# Substitutions in a nanobody against a Rothia DUF3145 family protein

The starting design is a 123-residue nanobody that lays a framework face and its CDR3 against the target, a DUF3145 family protein from Rothia.

Target: MNTTSGIIFVHCVSAALKPHVQWTCESALEEKLNIRWKPQPTREGTWCANIPWKGPAGTSTKVSSALYKLQNLWFEVTEHGTASTDSSRLMHTPSLGLFHIHTDRAGNFVLTEEHIKRAYEVAGNNPERLYQQFSLALGEAWDAELEPLRAAHDLSSVTVIPHFR

Starting nanobody: QVQLVETGGGLVQPGGSLRLSCTASGFSFGYYSDNWVRQAPGKGLEWLSRIREDGSDPKYADSVKGRFTISRDNAKNTLYLQMNSLQPDDTAVYFCARVERRGRRSLTSSISWGQGTQVTVSS

Backbone model:
Amino acid sequence: MNTTSGIIFVHCVSAALKPHVQWTCESALEEKLNIRWKPQPTREGTWCANIPWKGPAGTSTKVSSALYKLQNLWFEVTEHGTASTDSSRLMHTPSLGLFHIHTDRAGNFVLTEEHIKRAYEVAGNNPERLYQQFSLALGEAWDAELEPLRAAHDLSSVTVIPHFR
Amino acid sequence: QVQLVETGGGLVQPGGSLRLSCTASGFSFGYYSDNWVRQAPGKGLEWLSRIREDGSDPKYADSVKGRFTISRDNAKNTLYLQMNSLQPDDTAVYFCARVERRGRRSLTSSISWGQGTQVTVSS
């Protein structure tokens, strides 16, 4: 059994949906969670959180599929690779749905040979279309929707500024 | 490692304006974004705004949208915060912070902080 870990990043959720996120994650992870919610300052009345997890490879897909069923939820899930599986990232927005890609150890997105071959086939001799195909394969539409929420989320968990010298 | 120094704080009357500057020196590794954060007396940290290293894609907290503008001058390696329509509850120490990442899409990052500059809005 391949055991791994990752983080569920809940970037934006309404107060009413916080208990549903908690129940969904507890059910998918089969454990109780103590989620520490912080305000998401880019959207008044919304919240963000980081939820570390441990479990078998494929847990990120299980959690994401369960969370996907909730509405108005912006989230991402990371999963570290194992001896037999690659690291991965899932991204979700209400407008675009779920996106999945493999990553390297630093978190960079990795395109497969299949992604590259398909991009050339669709683009033909048009460089602008080729650029657009790579942007699609790299999930840049999801990235554009999530980035403002991430920017605020990055600093929302800091409660003390460390020494500066 | 990057070093950040804020300037431009001070005393201003309600309704007034002030421009903060943050000058970066040293080396930033990988990808980064620059941020403004404030801490009012007796309160926690409040994120205000972020801009990418190339000056694109500014983002704002709801509390400051329409009043504050973030920008960069890359030739001077300087981050700015233009603050308009200031009110007494904007009184705080303002910090610039750089969030650096090894990969462009990485969710993990490191944070460098300036020393802060005091802004006081009082009649």
């Amino acid at each position: 059994m391949n055991t791994t870990s990752g983080i569920i990043f809940v970037h934006c959720v309404s107060a009413a949906l916080k208990p549903h996120v908690q129940w969904t994650c507890e059910s998918a992870l089969e454990e109780k969670l103590n989620i520490r919610w912080k305000p998401q300052p880019t959207r008044e009345g919304t919240w963000c959180a980081n939820i570390p997890w441990k479990g078998p490879a494929g847990t990120s897909t299980k959690v994401s599929s369960a969370l996907y069923k909730l509405q108005n939820l912006w989230f991402e899930v990371t999963e570290h690779g194992t001896a037999s599986t690659d690291s991965s990232r899932l991204m979700h927005t209400p407008s675009l749905g779920l996106f999945h890609i493999h990553t390297d150890r630093a978190g960079n997105f990795v395109l497969t040979e299949e992604h590259i071959k398909r991009a050339y086939e669709v683009a033909g001799n048009n460089p602008e279309r080729l650029y657009q195909q790579f942007s699609l394969a790299l999930g840049e539409a999801w990235d554009a929707e999530l980035e403002p929420l991430r920017a605020a989320h990055d600093l929302s968990s800091v409660t003390v500024i460390p020494h500066f010298r | 490692q990057v070093q950040l120094v804020e300037t431009g704080g001070g005393l201003v009357q309600p309704g007034g304006s002030l421009r903060l500057s943050c000058t970066a020196s040293g080396f930033s590794f990988g990808y980064y974004s620059d941020n403004w954060v404030r801490q009012a007396p007796g309160k926690g940290l409040e994120w205000l705004s972020r801009i990418r290293e190339d000056g694109s894609d500014p983002k704002y907290a709801d509390s400051v949208k329409g009043r504050f503008t973030i920008s960069r001058d890359n030739a001077k390696n300087t981050l700015y915060l233009q603050m308009n329509s200031l009110q007494p509850d904007d009184t705080a120490v303002y910090f610039c912070a750089r969030v650096e990442r090894r990969g462009r899409r990485s969710l993990t990052s490191s944070i460098s902080w300036g020393q802060g500059t005091q802004v006081t809005v009082s009649s």

Numbering runs sequentially along each chain, without an antibody scheme. The binder's Asn35, Trp47, Val99 and Ile111 gather around Leu155 on a target helix, while its Leu45, Phe95 and Trp113 cover target Val158, Ile161 and Phe164. Binder Arg50 and Arg101 form salt bridges with target Glu147 and Asp154, respectively.

Nothing here was measured; structures and outcomes alike are computed predictions. Each variant is made from the best design so far, the parent sequence.

## Arg104Asn

If I had to sum up the prediction for Arg104Asn in a word, it'd be worse. Arginine only grazes target Asn108, whereas asparagine makes a backbone hydrogen bond to it, and binder Arg50 loses target Ala151. These small changes don't clearly explain the decline.

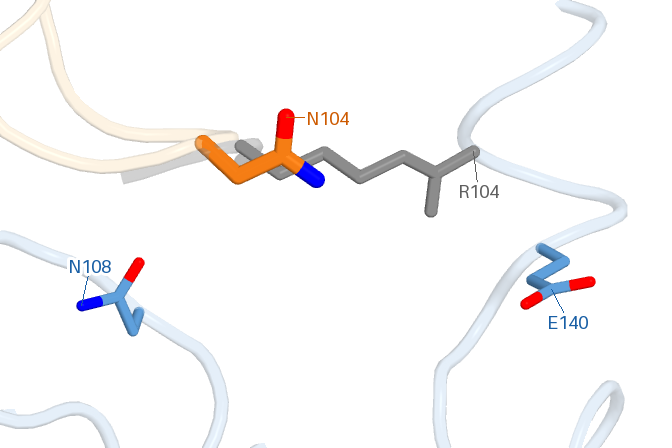
Arg104Asn beside target Asn108 and Glu140, with the old side chain gray, the new one orange and target residues blue. The close-ups each come from a single predicted structure, whose polar contacts are dashed; the description keeps to bonds found in a majority of the models.

## Arg101Asn

Next to the parent sequence, the Arg101Asn variant is predicted to bind the target less well. The salt bridge to target Asp154 disappears, and the shorter, neutral asparagine finds no lasting partner. Reach and positive charge probably both matter here.

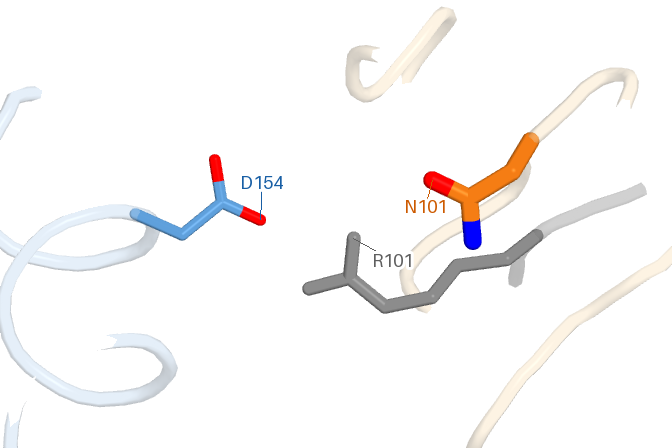
Arg101Asn with target Asp154.

## Asn35Val

As a variant of the parent sequence, Asn35Val is a far weaker predicted binder. Asn35, in CDR1, rests against target Leu155, but with valine the nanobody cannot be placed reliably, so there are no new contacts to interpret.

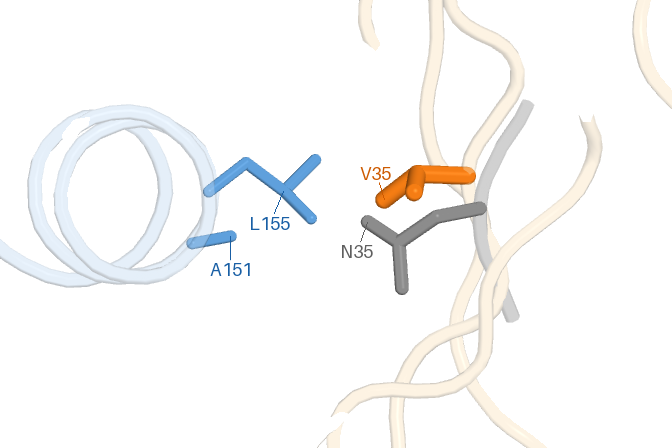
Asn35Val with target Ala151 and Leu155.

## Gly103Arg + Arg105Tyr + Ile111Leu

When it comes to Gly103Arg + Arg105Tyr + Ile111Leu, predicted binding stays about where it was. The pose shifts, and Arg103 reaches target Phe9, Arg89 and Asp154, where glycine made little contact. Position 105 trades target Arg89, Phe109 and Leu138 for His80 and Ala106, while position 111 stays on target Leu155. Gains and losses across CDR3 may cancel, and the set is not kept.

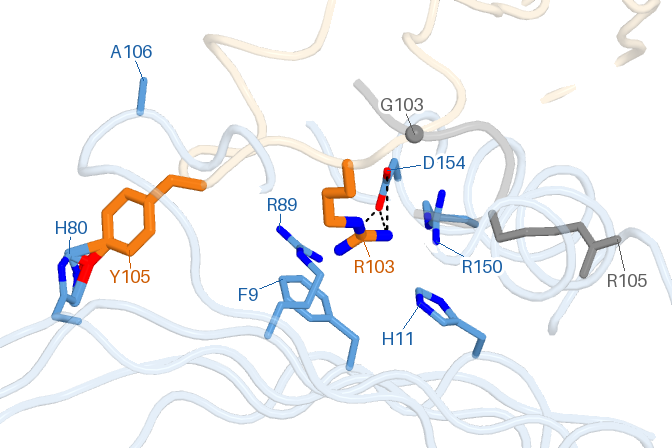
Arg105Tyr and Gly103Arg, with the old binder laid onto the new pose, near target Phe9, His80, Arg89 and Asp154.

## Arg105Gly

Assessed for binding, Arg105Gly is predicted to hold the target more strongly than the parent sequence does. Glycine keeps the backbone hydrogen bond to target Arg89 but gives up target Phe109 and Leu138, and binder Arg104 settles against target Asp143. Removing a positive side chain near the target's own Arg89 may be what helps. This becomes the parent sequence.

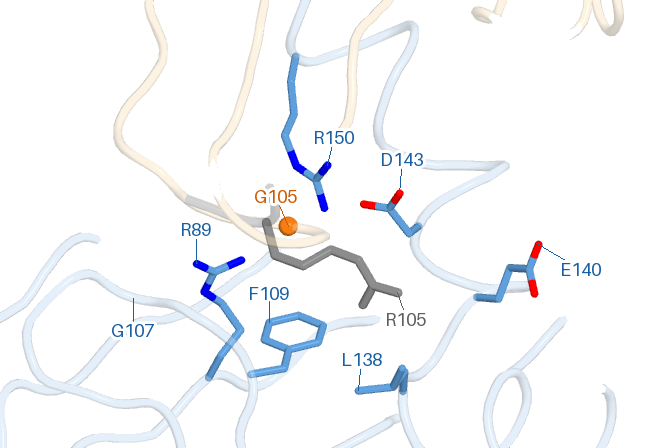
Arg105Gly among target Arg89, Phe109, Leu138 and Asp143.

## Arg50Leu

Set against the parent sequence, Arg50Leu shows superior predicted binding. This CDR2 position loses its salt bridge to target Glu147 but stays against target Pro148. Binder Arg101 takes over that bridge and also meets target Arg150. I infer that one arginine can serve both target acids, leaving a nonpolar residue to cover the proline. Leu50 is carried forward.

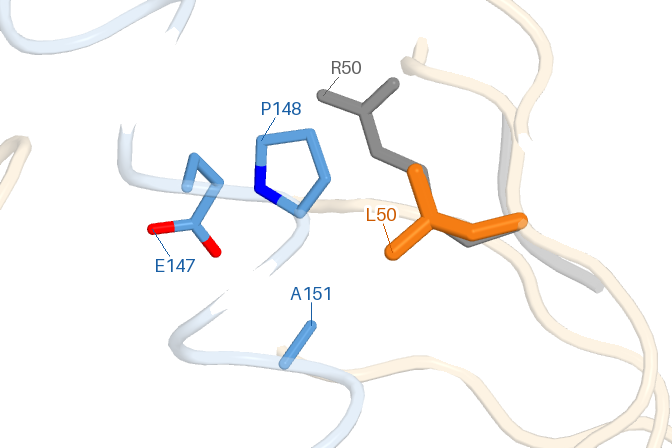
Arg50Leu beside target Glu147, Pro148 and Ala151.

## Gly105Tyr

In a word, the computed effect of Gly105Tyr is neutral. The backbone bond to target Arg89 survives and the ring adds contacts with target Phe109, Leu138 and Asp143, while binder Arg104 loses its packing against that aspartate. Since tyrosine matches glycine, the earlier gain probably owes more to removing arginine than to flexibility. Gly105 stays.

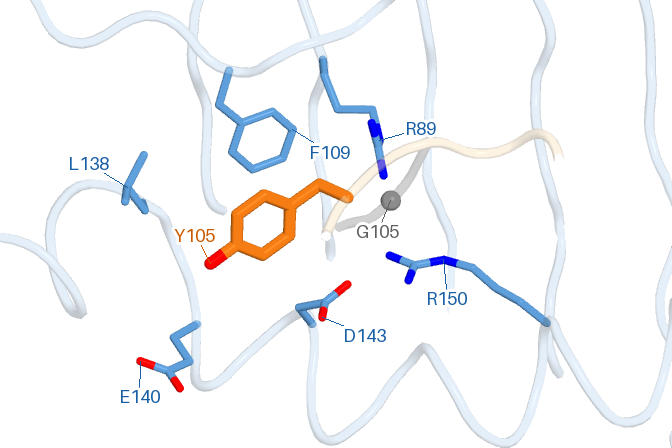
Gly105Tyr among target Arg89, Phe109, Leu138 and Asp143.

## Arg101His + Ser106Val + Leu107Gln

Compared with the parent sequence, Arg101His + Ser106Val + Leu107Gln is expected to bind worse. His101 offers a hydrogen bond to target Glu147 in place of salt bridges to both Glu147 and Asp154. Polar Gln107 only brushes target Phe9, where leucine sat snugly, and position 106 remains peripheral. The lost bridges fit the Arg101Asn result, though any of these CDR3 substitutions could contribute.

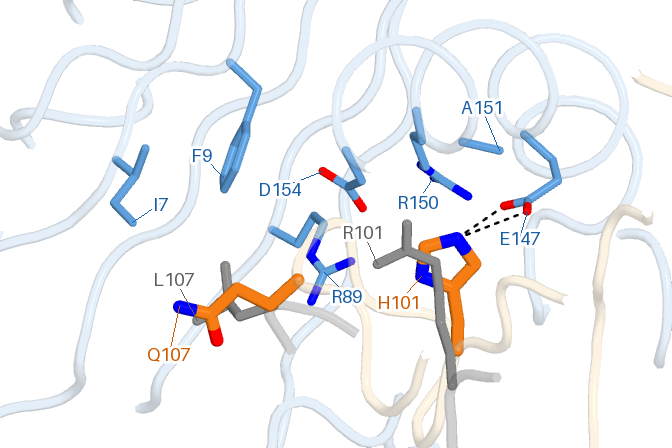
Arg101His and Leu107Gln with target Phe9, Glu147, Arg150 and Asp154.

## Asn35Tyr

Asn35Tyr makes the parent sequence a much weaker binder in the prediction. The ring adds target Ala151 to the existing Leu155 contact, but binder Trp47 comes away from target Ala152 and Leu155, and binder Asp62 loses its hydrogen bond to the target's Glu44 backbone. Tyrosine seems to unseat the neighbouring framework.

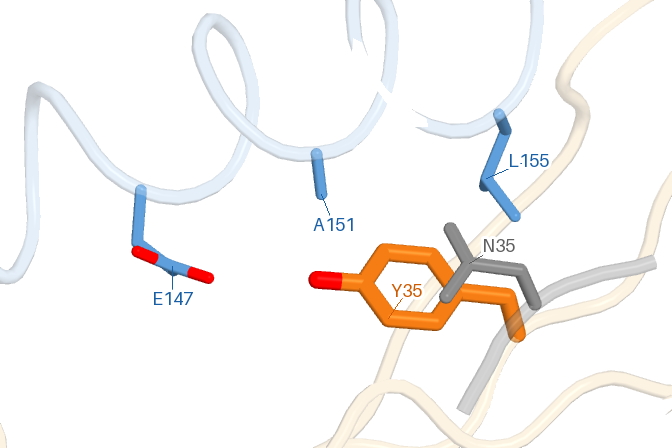
Asn35Tyr beside target Glu147, Ala151 and Leu155.

## Asn35Ile

Now, with Asn35Ile, modelled binding gets worse. Isoleucine likewise touches target Ala151 as well as Leu155, with the same losses at binder Trp47 and Asp62. Bulk alone can't be the reason, because the smaller valine cost its parent sequence more. The site probably suits asparagine's compact, polar amide.

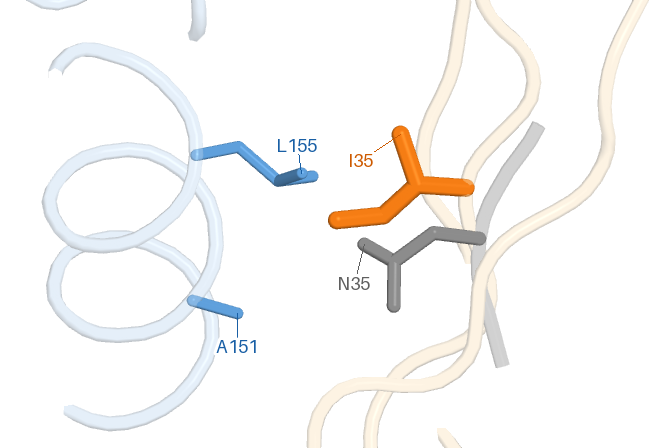
Asn35Ile with target Ala151 and Leu155.

## Arg104His

On assessment, Arg104His is predicted to bind about as strongly as the parent sequence. A hydrogen bond replaces the salt bridge to target Asp143, and the ring also lies against target Glu140. That looks like an even exchange on an acidic patch, and histidine is not adopted.

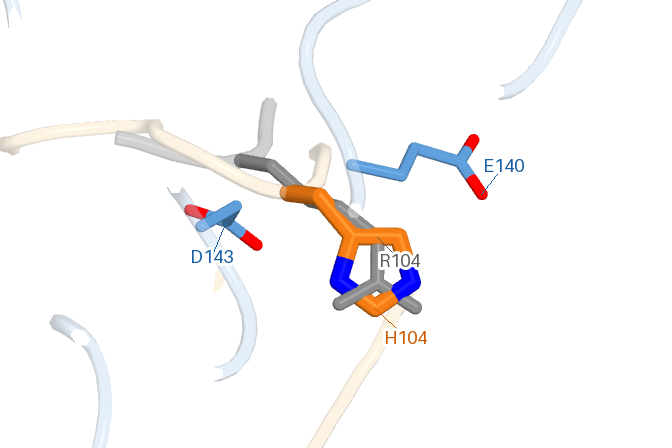
Arg104His with target Glu140 and Asp143.

## Gly103Leu

Gly103Leu is set against the parent sequence, and its computed binding is practically indistinguishable. Glycine's backbone hydrogen bond to target Asn108 goes, leucine makes no persistent contact, and binder Arg104 loses its bridge to target Asp143. Neither interaction appears essential, and Gly103 stays.

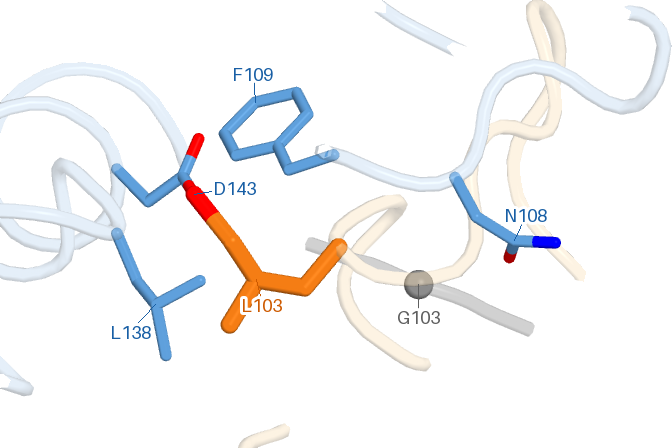
Gly103Leu near target Asn108, Phe109, Leu138 and Asp143.

## Leu50Tyr + Arg104Ser + Gly105Tyr

My one word for the predicted effect of Leu50Tyr + Arg104Ser + Gly105Tyr would be better. Tyr50 extends beyond target Pro148 to Glu147 and Ala151, and binder Ala97 joins the cluster around target Leu155. Ser104 lets go of target Asp143, while Tyr105 exchanges the backbone bond to target Arg89 for a seat on target His80 and Ser87.

Broader coverage of the helix by Tyr50 is a plausible contributor. Gly105Tyr alone was neutral, but its ring sat elsewhere then, so no single substitution can take the credit. All three are carried forward.

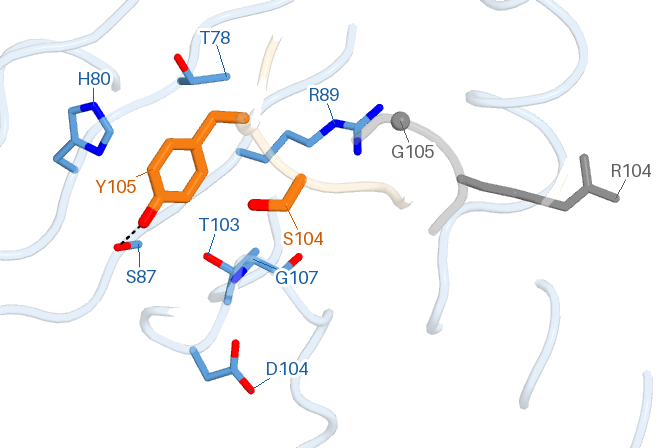
Gly105Tyr and Arg104Ser, with the old binder laid onto the new pose, near target His80, Ser87, Arg89 and Gly107.

## Leu107Tyr

Beside the parent sequence, Leu107Tyr is modelled to bind about equally well. Tyrosine retains target Phe9 and adds target Arg89 without evident benefit. Either side chain seems adequate against that aromatic ring, and leucine stays.

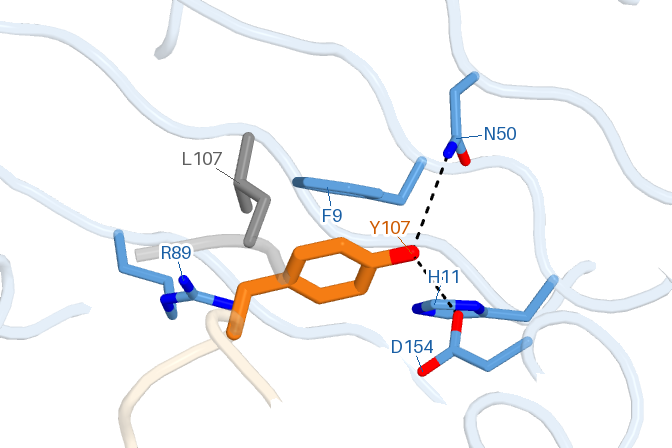
Leu107Tyr, with the old binder laid onto the new pose, near target Phe9, His11 and Arg89.

## Arg52His

As a variant of the parent sequence, Arg52His is predicted to be a similarly effective binder. This CDR2 arginine merely skims target Ala144 and histidine has no regular partner, so there is presumably little to lose. The substitution is not kept.

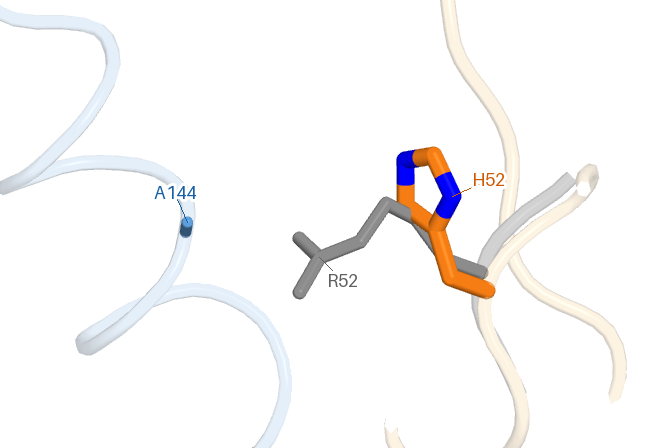
Arg52His with target Ala144.

## Tyr50Arg + Tyr105Phe + Ser109Thr

As for Tyr50Arg + Tyr105Phe + Ser109Thr, predicted binding gets far worse. Arg50 gives up target Ala151 and reclaims the bridge to target Glu147, while binder Arg101 loses both that acid and target Arg150. Phe105 leaves target His80 and Ser87 for the patch around Phe109 and Leu138, and Thr109 lacks serine's hydrogen bond to target Asp154. Competition between the arginines would fit the Arg50Leu result, but the three effects can't be separated.

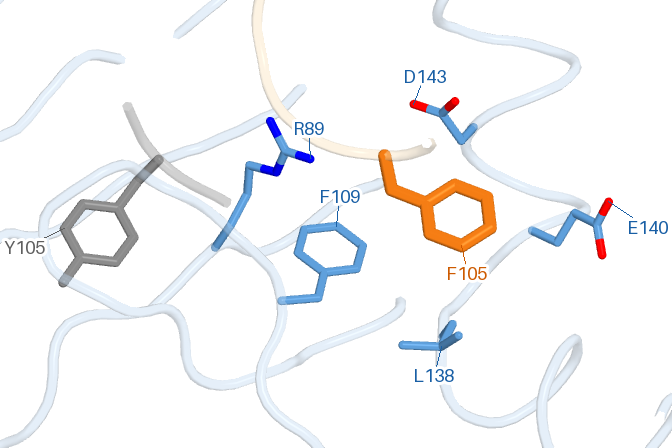
Tyr105Phe, with the old binder laid onto the new pose, near target Arg89, Phe109, Leu138, Glu140 and Asp143.

## The resulting design and what the predictions favor

The best design is Arg50Tyr + Arg104Ser + Arg105Tyr relative to the start. It is predicted to bind far better than the starting nanobody, with a confidently modelled interface.

Final nanobody: QVQLVETGGGLVQPGGSLRLSCTASGFSFGYYSDNWVRQAPGKGLEWLSYIREDGSDPKYADSVKGRFTISRDNAKNTLYLQMNSLQPDDTAVYFCARVERRGSYSLTSSISWGQGTQVTVSS

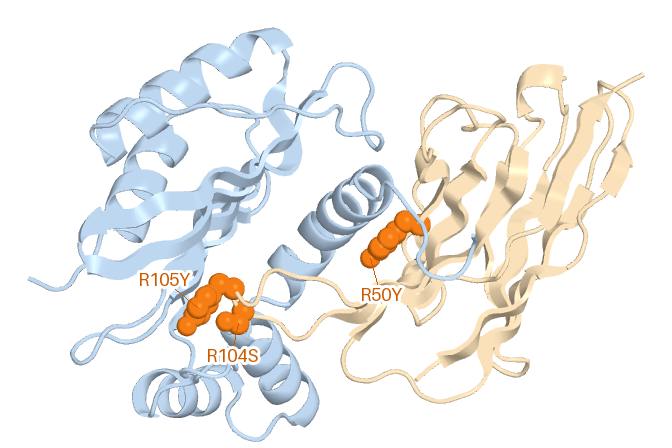
The whole final complex, with the target pale blue, the binder pale orange and side chains that differ from the start as orange spheres.

The predictions favor a hydrophobic face over target Leu155, Val158, Ile161 and Phe164, supplied here by binder residues including Leu45, Trp47, Phe95, Val99 and Trp113, none of which was varied. Within that face they favor asparagine at binder position 35, where valine, isoleucine and tyrosine are all best avoided.

Along the helix, they favor binder Arg101 bridging target Glu147 and Asp154, with binder Ser109 possibly helping at the aspartate. Binder position 50 does best with an uncharged leucine or tyrosine over target Pro148, and position 105 with glycine or tyrosine. Binder positions 52, 103 and 107 tolerate some change, while the response at 104 depends on the replacement and perhaps on its neighbours.

The predictions argue against arginine at binder positions 50 and 105, against shortening Arg101, and against gaining a local contact at the cost of Trp47's hold on the target helix.